# Changing a nanobody against archaeal translation initiation factor 2 subunit beta

Target sequence: MKFDYENLLKKAKNSLPKLSEKKERFEIPKAQGHVQGSKTIVTNFNQIVTILGREQQHLLKYLQRELATPASVDGPRLILNRKISSYLINLKIEQYVNTFVLCPDCKKPDTKLLKENKILFIKCMACGARHPVK

Starting nanobody, numbered sequentially along its chain: QVQLQESGGGLVQAGGSLRLSCAASGIINSSDVWAWYRQTPGKQRERIAIIVNEDQIYYVDSVKGRFTISRDDAKNTMYLQMNSLIPEDTAVYYCNLNTVRGNEKLQFWGRGTQVTVSS

Folding the sequences together gives this model.
């Protein structure tokens, strides 16, 4: 079911001209994974933090708090010590991106977190804006 | 151990095109993340394109629509097709690979290739 259908969708999408031009919004990376026993394995965690340009521990601590579960890293994967739906994981990643990654002015993800005088700022490399993180 | 080597840089007239390649030696996983960076003198190196897979590609606005990143895992190679070049694209272009080995998150960098766009 999932394997063949997803592969066919990706092939069809790649065969079309890139007519789906990036919408005005940044496409937030989605968690991929599965439940294993009483735990949830996010298999692409390294890819997510790398795309977002953020520190692994910063996102890990955020997800641990927001999903109310101990969390740990295992290679490229994130291990959550509870059964948690992909929907909820992706909702919290979206909230993380909106809080720590997107520029409040231009909404682009080309940003860095900077700490100056104990205050955390988002610095946008696209528009030059600097904003304290709320 | 991974070593990255860029090629395809050079001198080109404004409006022209170049295709950069980055070949990796060593073991590359499909889960690894490739990126192109560039650096002009006196400025910090900036990430201009990143590719995880065919559905997860991102560009900075200054190159969007003109540059296309791609990867060929069978050849352990990443590409950057650069069209409609302008003098502001003049920089050293660096290949970057982000991978995990054991529990270590590692980055590898190429030596860079110069791209010069004349007016």
């Amino acid at each position: 079911m999932k394997f063949d259908y997803e592969n066919l969708l990706k092939k069809a999408k790649n065969s079309l001209p890139k007519l789906s031009e990036k919408k005005e919004r940044f496409e937030i990376p989605k968690a991929q994974g599965h439940v294993q026993g009483s735990k949830t394995i996010v298999t692409n965690f390294n890819q997510i933090v790398t795309i977002l340009g953020r520190e692994q521990q910063h996102l890990l601590k955020y997800l641990q708090r927001e999903l109310a579960t101990p969390a740990s890293v295992d290679g490229p994967r994130l291990i959550l010590n509870r059964k948690i739906s992909s929907y909820l994981i992706n909702l919290k990643i979206e909230q993380y991106v909106n809080t720590f990654v997107l520029c409040p002015d231009c909404k682009k993800p080309d940003t860095k977190l900077l700490k100056e005088n104990k205050i955390l700022f988002i610095k946008c490399m696209a528009c030059g804006a600097r904003h304290p993180v709320k | 151990q991974v070593q990255l080597q860029e090629s395809g840089g050079g001198l080109v007239q404004a409006g022209g095109s170049l295709r950069l390649s980055c070949a990796a030696s060593g073991i590359i996983n499909s889960s690894d993340v490739w990126a192109w960076y560039r650096q002009t003198p006196g400025k910090q190196r900036e990430r201009i394109a990143i590719i995880v897979n065919e559905d997860q590609i991102y560009y900075v606005d200054s190159v969007k629509g003109r540059f296309t990143i791609s990867r060929d895992d069978a050849k352990n190679t990443m590409y950057l097709q650069m069209n409609s070049l302008i003098p502001e694209d003049t920089a050293v272009y660096y290949c970057n690979l982000n991978t995990v080995r054991g529990n270590e998150k590692l980055q590898f960098w190429g030596r860079g290739t110069q791209v010069t766009v004349s007016s």

All structures and effects on binding here are computational predictions of the interface, not measurements.

## Gln56 to Gly, Gly102 to Tyr and Asn103 to Asp

In simulations of the complex, the nanobody with these changes was predicted to bind far less favorably than the starting design. Its Asn103, in CDR3, had hydrogen-bonded to the backbone of target Gly75, while its Gln56 and Gly102 only grazed the target. The mutant had no reliable pose, so the cause remained unclear.

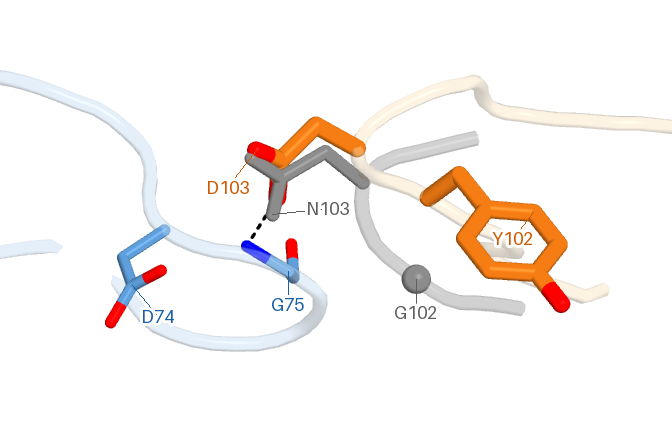
Binder Asn103 to Asp and Gly102 to Tyr near target Asp74 and Gly75, with old side chains gray, new ones orange and target residues blue. These views use one predicted model apiece and draw its polar contacts as dashes; some don't hold up in repeat predictions, and the text doesn't count them.

## Glu54 to Asp and Asn98 to Pro

With this pair of changes, the binder was predicted to bind much less strongly. Its Glu54, in CDR2, had made no lasting contact, but Asn98, in CDR3, had rested against target Thr50. Proline restricts the backbone and may have distorted CDR3, though no dependable pose emerged to show it.

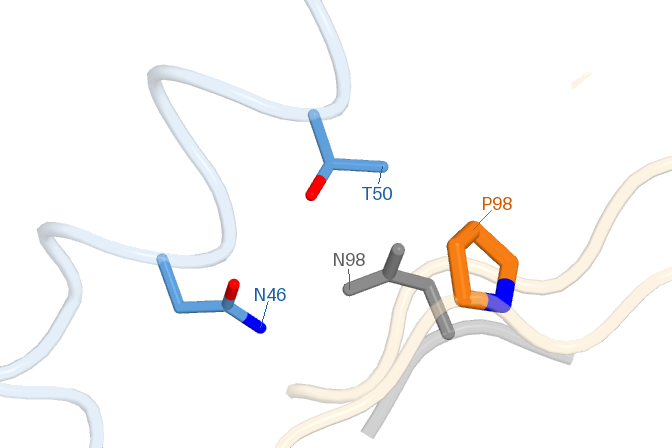
Binder Asn98 to Pro, overlaid on the earlier pose, near target Asn46 and Thr50.

## Ser31 to Leu and Lys105 to Leu

When both leucines were introduced, predicted binding was essentially unchanged, and the starting design stayed. In CDR1, position 31 moved its backbone hydrogen bond from target Gln47 to Asn46 and gained packing on Pro76. In CDR3, position 105 traded hydrogen bonds with target Asn46 and Thr50 for packing on Val49. Binder Asn103 also reached target Val73. The added packing may have offset the lost bonds.

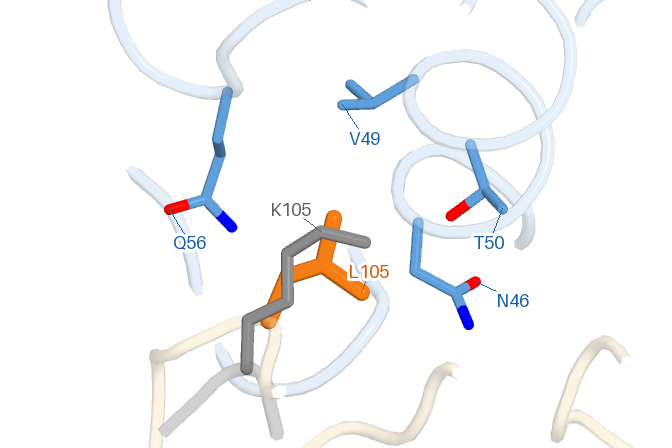
Binder Lys105 to Leu near target Asn46, Val49, Thr50 and Gln56.

## Ser31 to Tyr and Ile50 to Thr

As modelled, this mutant bound far less favorably than the best design so far and could not be placed with confidence. Binder Ile50, in CDR2, had packed against target Thr50. A smaller, polar threonine may have filled that space poorly, but its effect could not be separated from the tyrosine's.

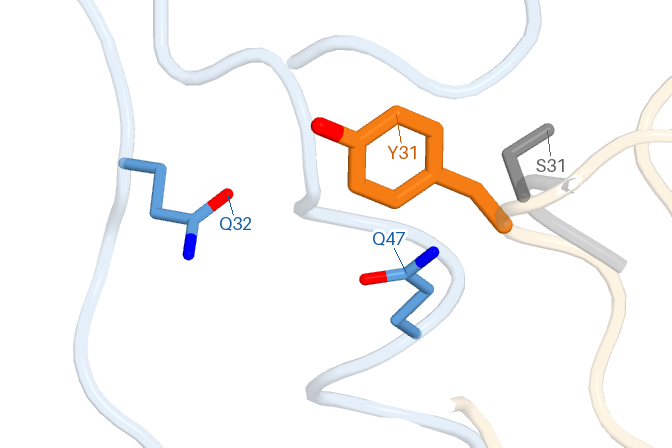
Binder Ser31 to Tyr, overlaid on the earlier pose, near target Gln32 and Gln47.

## Ile50 to Tyr, Asp55 to Gly and Tyr58 to Leu

With these CDR2 changes, the binder was expected to bind much less strongly. Its pose shifted: Tyr50 lay against target Ile51 instead of Thr50, and binder Val52 lost Ile51. Leu58 only brushed target Phe26, where tyrosine had packed, and position 55 still had no stable contact. Together, the changes seemed to disturb the fit of neighboring hydrophobic side chains.

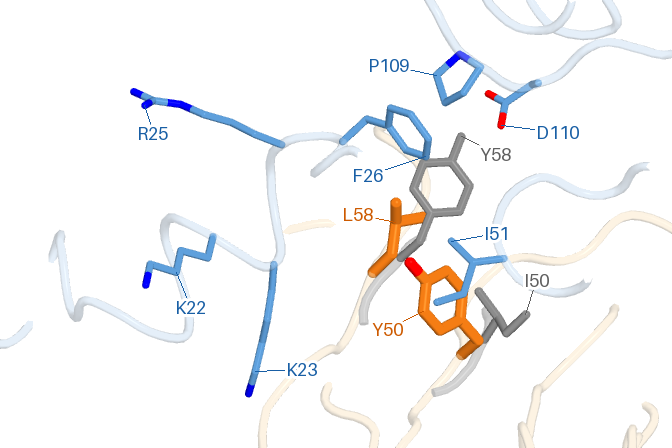
Binder Tyr58 to Leu and Ile50 to Tyr, with target residues including Phe26 and Ile51.

## Val52 to Tyr and Tyr58 to Phe

When these changes were introduced, modelled binding was greatly weakened, and the pose became uncertain. Binder Val52 had fitted against target Gln47 and Ile51, and Tyr58 against Phe26. Phenylalanine keeps the ring, so crowding at position 52 was a plausible cause, although the lost hydroxyl could also have mattered.

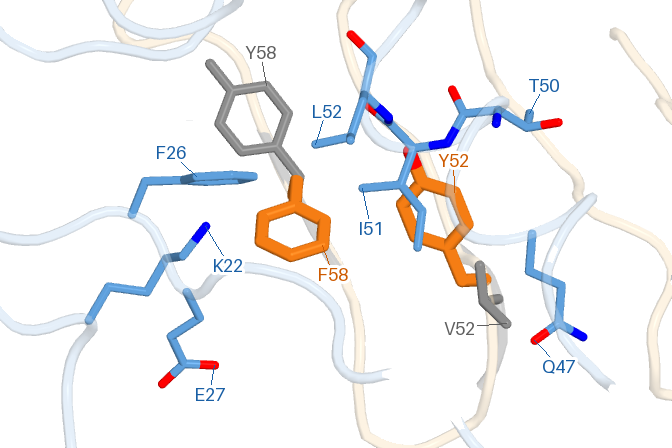
Binder Val52 to Tyr and Tyr58 to Phe, overlaid on the earlier pose, near target Phe26, Gln47 and Ile51.

## Tyr58 to Lys

In simulations, the Lys58 mutant was predicted to bind far less favorably than the best design so far. The lysine formed a salt bridge with target Glu27 but gave up the packing on Phe26. This single change suggested that a broad ring against that target loop was worth more than a charge pair, which competes with water.

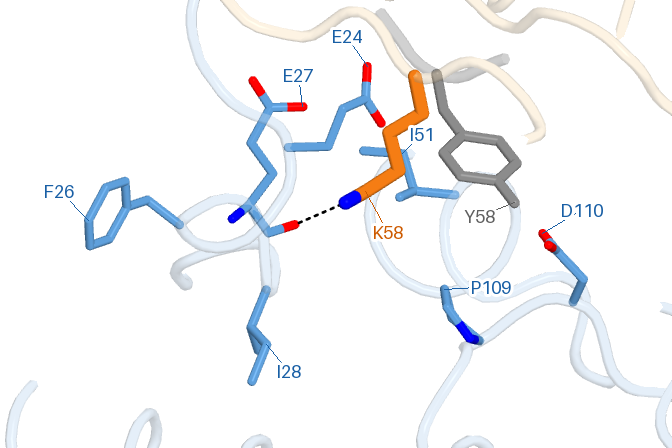
Binder Tyr58 to Lys near target Phe26, Glu27 and Ile51.

## Asn98 to Ser

With serine here, the binder was predicted to bind less strongly. Asparagine had packed on target Thr50, whereas the shorter serine hardly reached Asn46 or Thr50. Binder Lys105 also lost its hydrogen bond to target Asn46, so Asn98 probably helped organize the surrounding polar contacts.

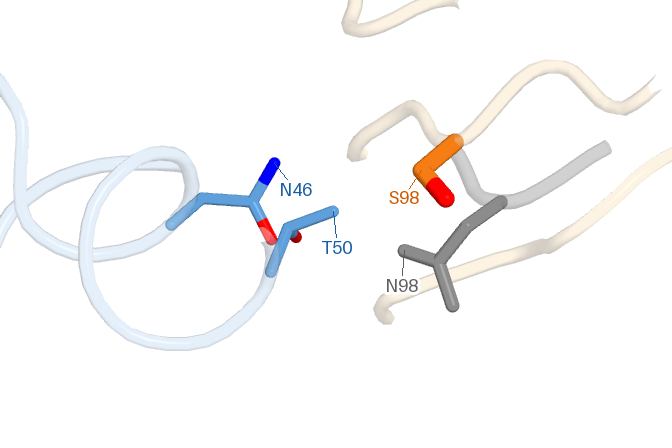
Binder Asn98 to Ser beside target Asn46 and Thr50.

## Ile50 to Pro, Gly102 to Leu and Lys105 to Thr

When these three changes were introduced, computed binding fell sharply, with no trustworthy pose. Binder Ile50 and Lys105 had both engaged target Thr50. Proline can disrupt a strand, and threonine has less reach than lysine, but no one change could be blamed.

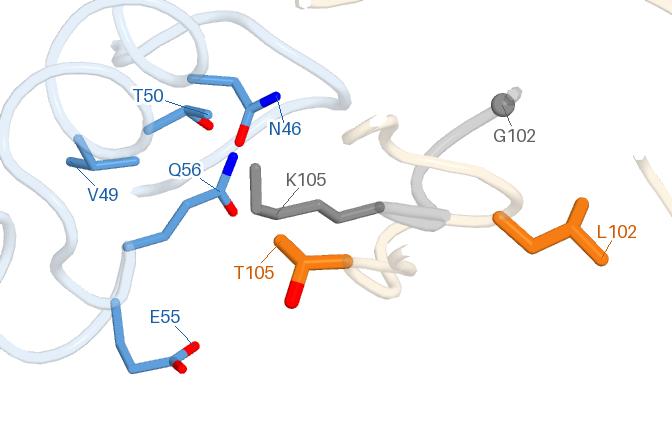
Binder Lys105 to Thr and Gly102 to Leu, with target residues including Asn46 and Thr50.

## Asn98 to Gly and Val100 to Arg

In the modelled complex, this CDR3 mutant bound far less favorably and had no well-defined pose. Binder Val100 had nestled against target Asn46, Gly75 and Pro76, where a long, charged arginine might fit badly. Glycine also removed the side chain that had met target Thr50.

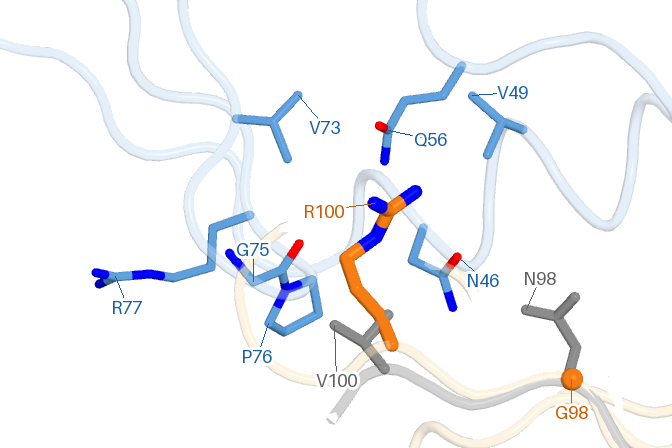
Binder Val100 to Arg and Asn98 to Gly, overlaid on the earlier pose, near target Asn46, Gly75 and Pro76.

## Glu104 to Arg and Lys105 to Arg

With both arginines, the binder was predicted to bind more strongly, and it became the best design so far. Arg105 kept the hydrogen bonds to target Asn46 and Thr50 and added packing on target Asn46 and Gln56. Its broad, flat tip may have allowed both. Position 104 made no persistent contact before or after, although its charge reversal could have contributed.

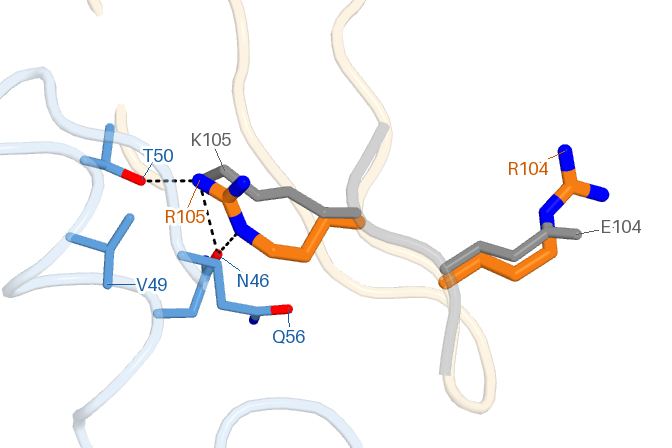
Binder Lys105 to Arg and Glu104 to Arg, with target Asn46, Val49, Thr50 and Gln56.

## Ser31 to Ala, Ile50 to Phe and Asn98 to Asp

When these changes were introduced into the double-arginine design, predicted binding was greatly weakened, leaving no credible pose. In that design, binder Ile50 packed on target Thr50 and Ile51, and Asn98 hydrogen-bonded to Asn46 and Thr50. Phenylalanine may have been too bulky, and aspartate lacks asparagine's hydrogen-bond donor, but neither was tested alone.

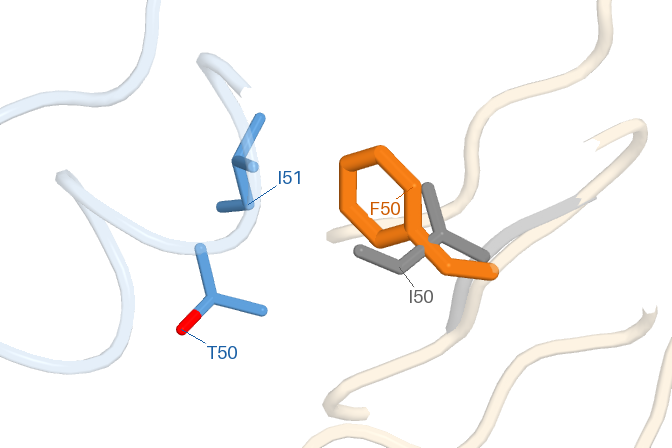
Binder Ile50 to Phe, overlaid on the earlier pose, beside target Thr50 and Ile51.

## Gln56 to Thr

In simulations, the binder with Thr56 in CDR2 was predicted to bind more favorably than the best design so far, and it took that design's place. Both glutamine and threonine only skimmed target Ile51, so the contacts did not explain the gain.

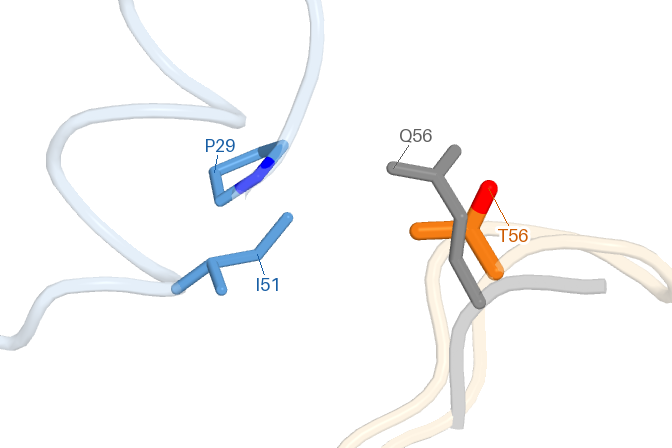
Binder Gln56 to Thr near target Pro29 and Ile51.

## Ser31 to Gln

With glutamine here, the binder was expected to bind about as strongly, and the change was not kept. The hydrogen bond to target Gln47 persisted. Because it came from the binder's backbone, it probably depended little on the side chain.

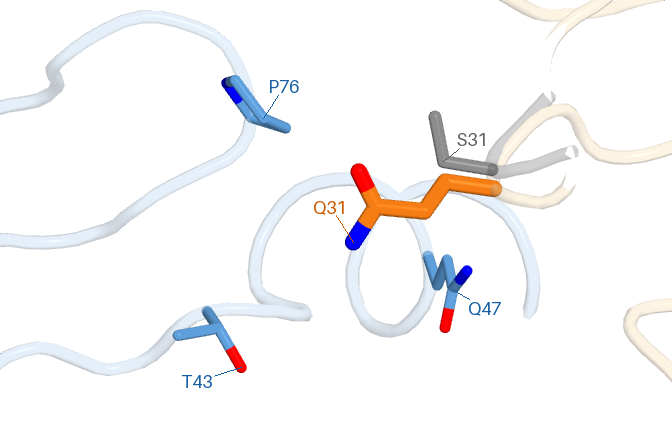
Binder Ser31 to Gln near target Thr43, Gln47 and Pro76.

## Ser31 to Tyr, Ile50 to Leu and Arg105 to Gln

When these changes were introduced, predicted binding improved, and all three were carried forward. Tyr31 kept the backbone bond to target Gln47 and added packing on Pro76, a good partner for an aromatic ring. Leu50 preserved the contacts with target Thr50 and Ile51. Gln105 lost the bond to target Thr50 but kept the one to Asn46, along with packing on target Asn46 and Gln56.

Elsewhere, binder Asn103 gained target Val73, while binder Val52 lost target Ile51. No single change could be credited. Tyr31 was evidently tolerated here, however, which cast suspicion on threonine at binder position 50 in their earlier pairing.

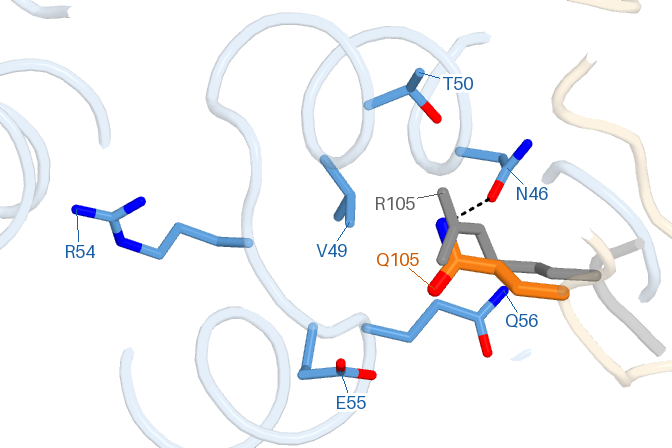
Binder Arg105 to Gln, with target residues including Asn46, Thr50 and Gln56.

## Leu50 to Ile, Asp55 to Pro and Thr99 to Pro

As modelled, this mutant bound far less favorably than the best design so far and lacked a convincing pose. Binder Asp55 and Thr99 had made only glancing contact with target Lys10 and Asn46, respectively. Since isoleucine had served at position 50 before, backbone strain from the prolines was the likelier cause.

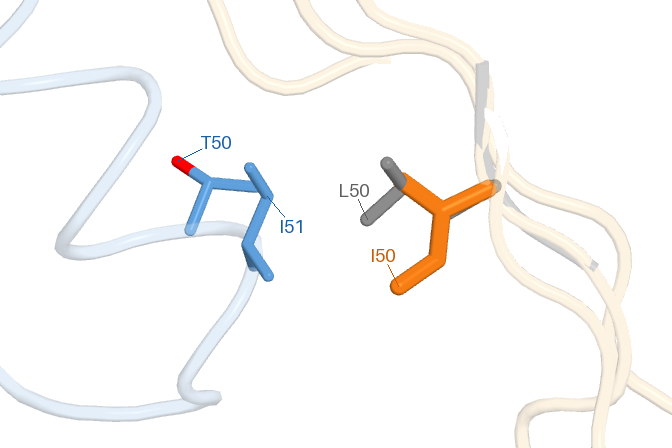
Binder Leu50 to Ile, overlaid on the earlier pose, beside target Thr50 and Ile51.

## Tyr31 to Phe, Asp55 to Ser and Tyr58 to Gln

With these changes, the binder was predicted to bind much less strongly. Its Tyr58 had packed on target Phe26, Glu27 and Ile51 and hydrogen-bonded to the Glu27 backbone. In the shifted pose, Gln58 merely grazed target Leu91, Phe31 moved to target Arg82 and Leu88, Ser55 had no stable partner, and Leu50 left target Thr50. Losing the ring at position 58 may have contributed, as in the lysine mutant.

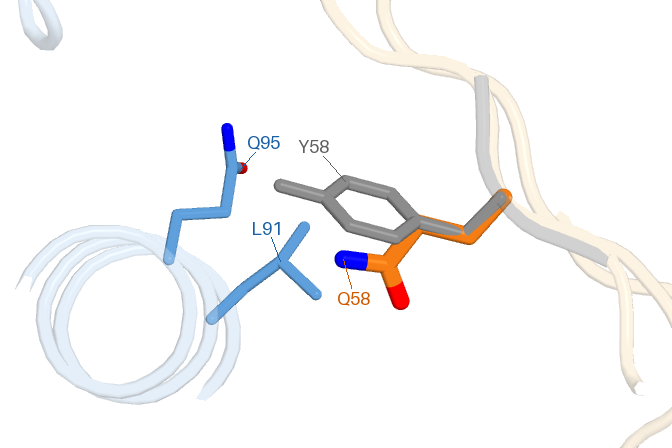
Binder Tyr58 to Gln near target Leu91 and Gln95, with the old binder overlaid on the new pose.

## What the target asks of a binder

The best design overall carried Ser31 to Tyr, Ile50 to Leu, Gln56 to Thr, Glu104 to Arg and Lys105 to Gln. It was predicted to bind far better than the start, with a confidently modelled interface.

Final sequence: QVQLQESGGGLVQAGGSLRLSCAASGIINSYDVWAWYRQTPGKQRERIALIVNEDTIYYVDSVKGRFTISRDDAKNTMYLQMNSLIPEDTAVYYCNLNTVRGNRQLQFWGRGTQVTVSS

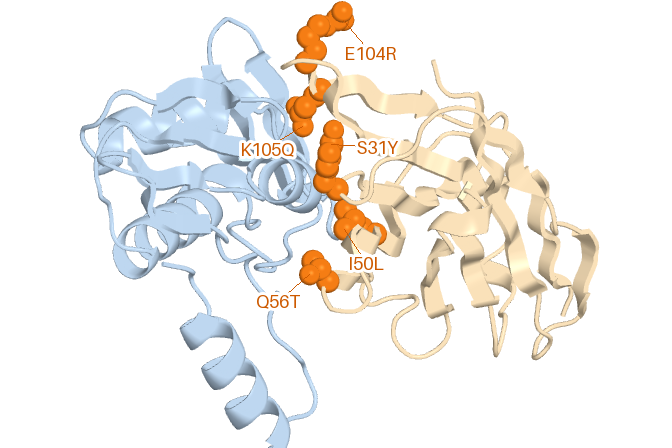
The final complex, with the target pale blue, the binder pale orange and side chains that differ from the start as orange spheres.

The predictions favored a close fit around the target helix bearing Asn46, Gln47, Thr50 and Ile51. On the binder, this meant valines at 33 and 52, leucine or isoleucine at 50, and asparagine at 98 for both packing and hydrogen bonds. At 105, the improved designs had a long polar side chain, arginine or glutamine, bonding to target Asn46.

Beside the helix, the predictions favored binder Tyr58 against target Phe26 and Glu27, with Val100 and Asn103 at the target's Gly75 loop. Position 31 accepted varied side chains, and threonine outperformed glutamine at binder position 56. The framework contacts were never varied: binder Arg47 bonded to the backbone of target Thr50 and Ile51, while binder Gln44, Asp61 and Lys64 paired with target Lys112, Lys108 and Glu24, respectively.

The clearest changes to avoid were trading Tyr58 for lysine and shortening Asn98 to serine. The predictions also disfavored new prolines in or near the binding loops, aromatic rings at binder positions 50 and 52, and arginine at 100, although these were only tried alongside other changes.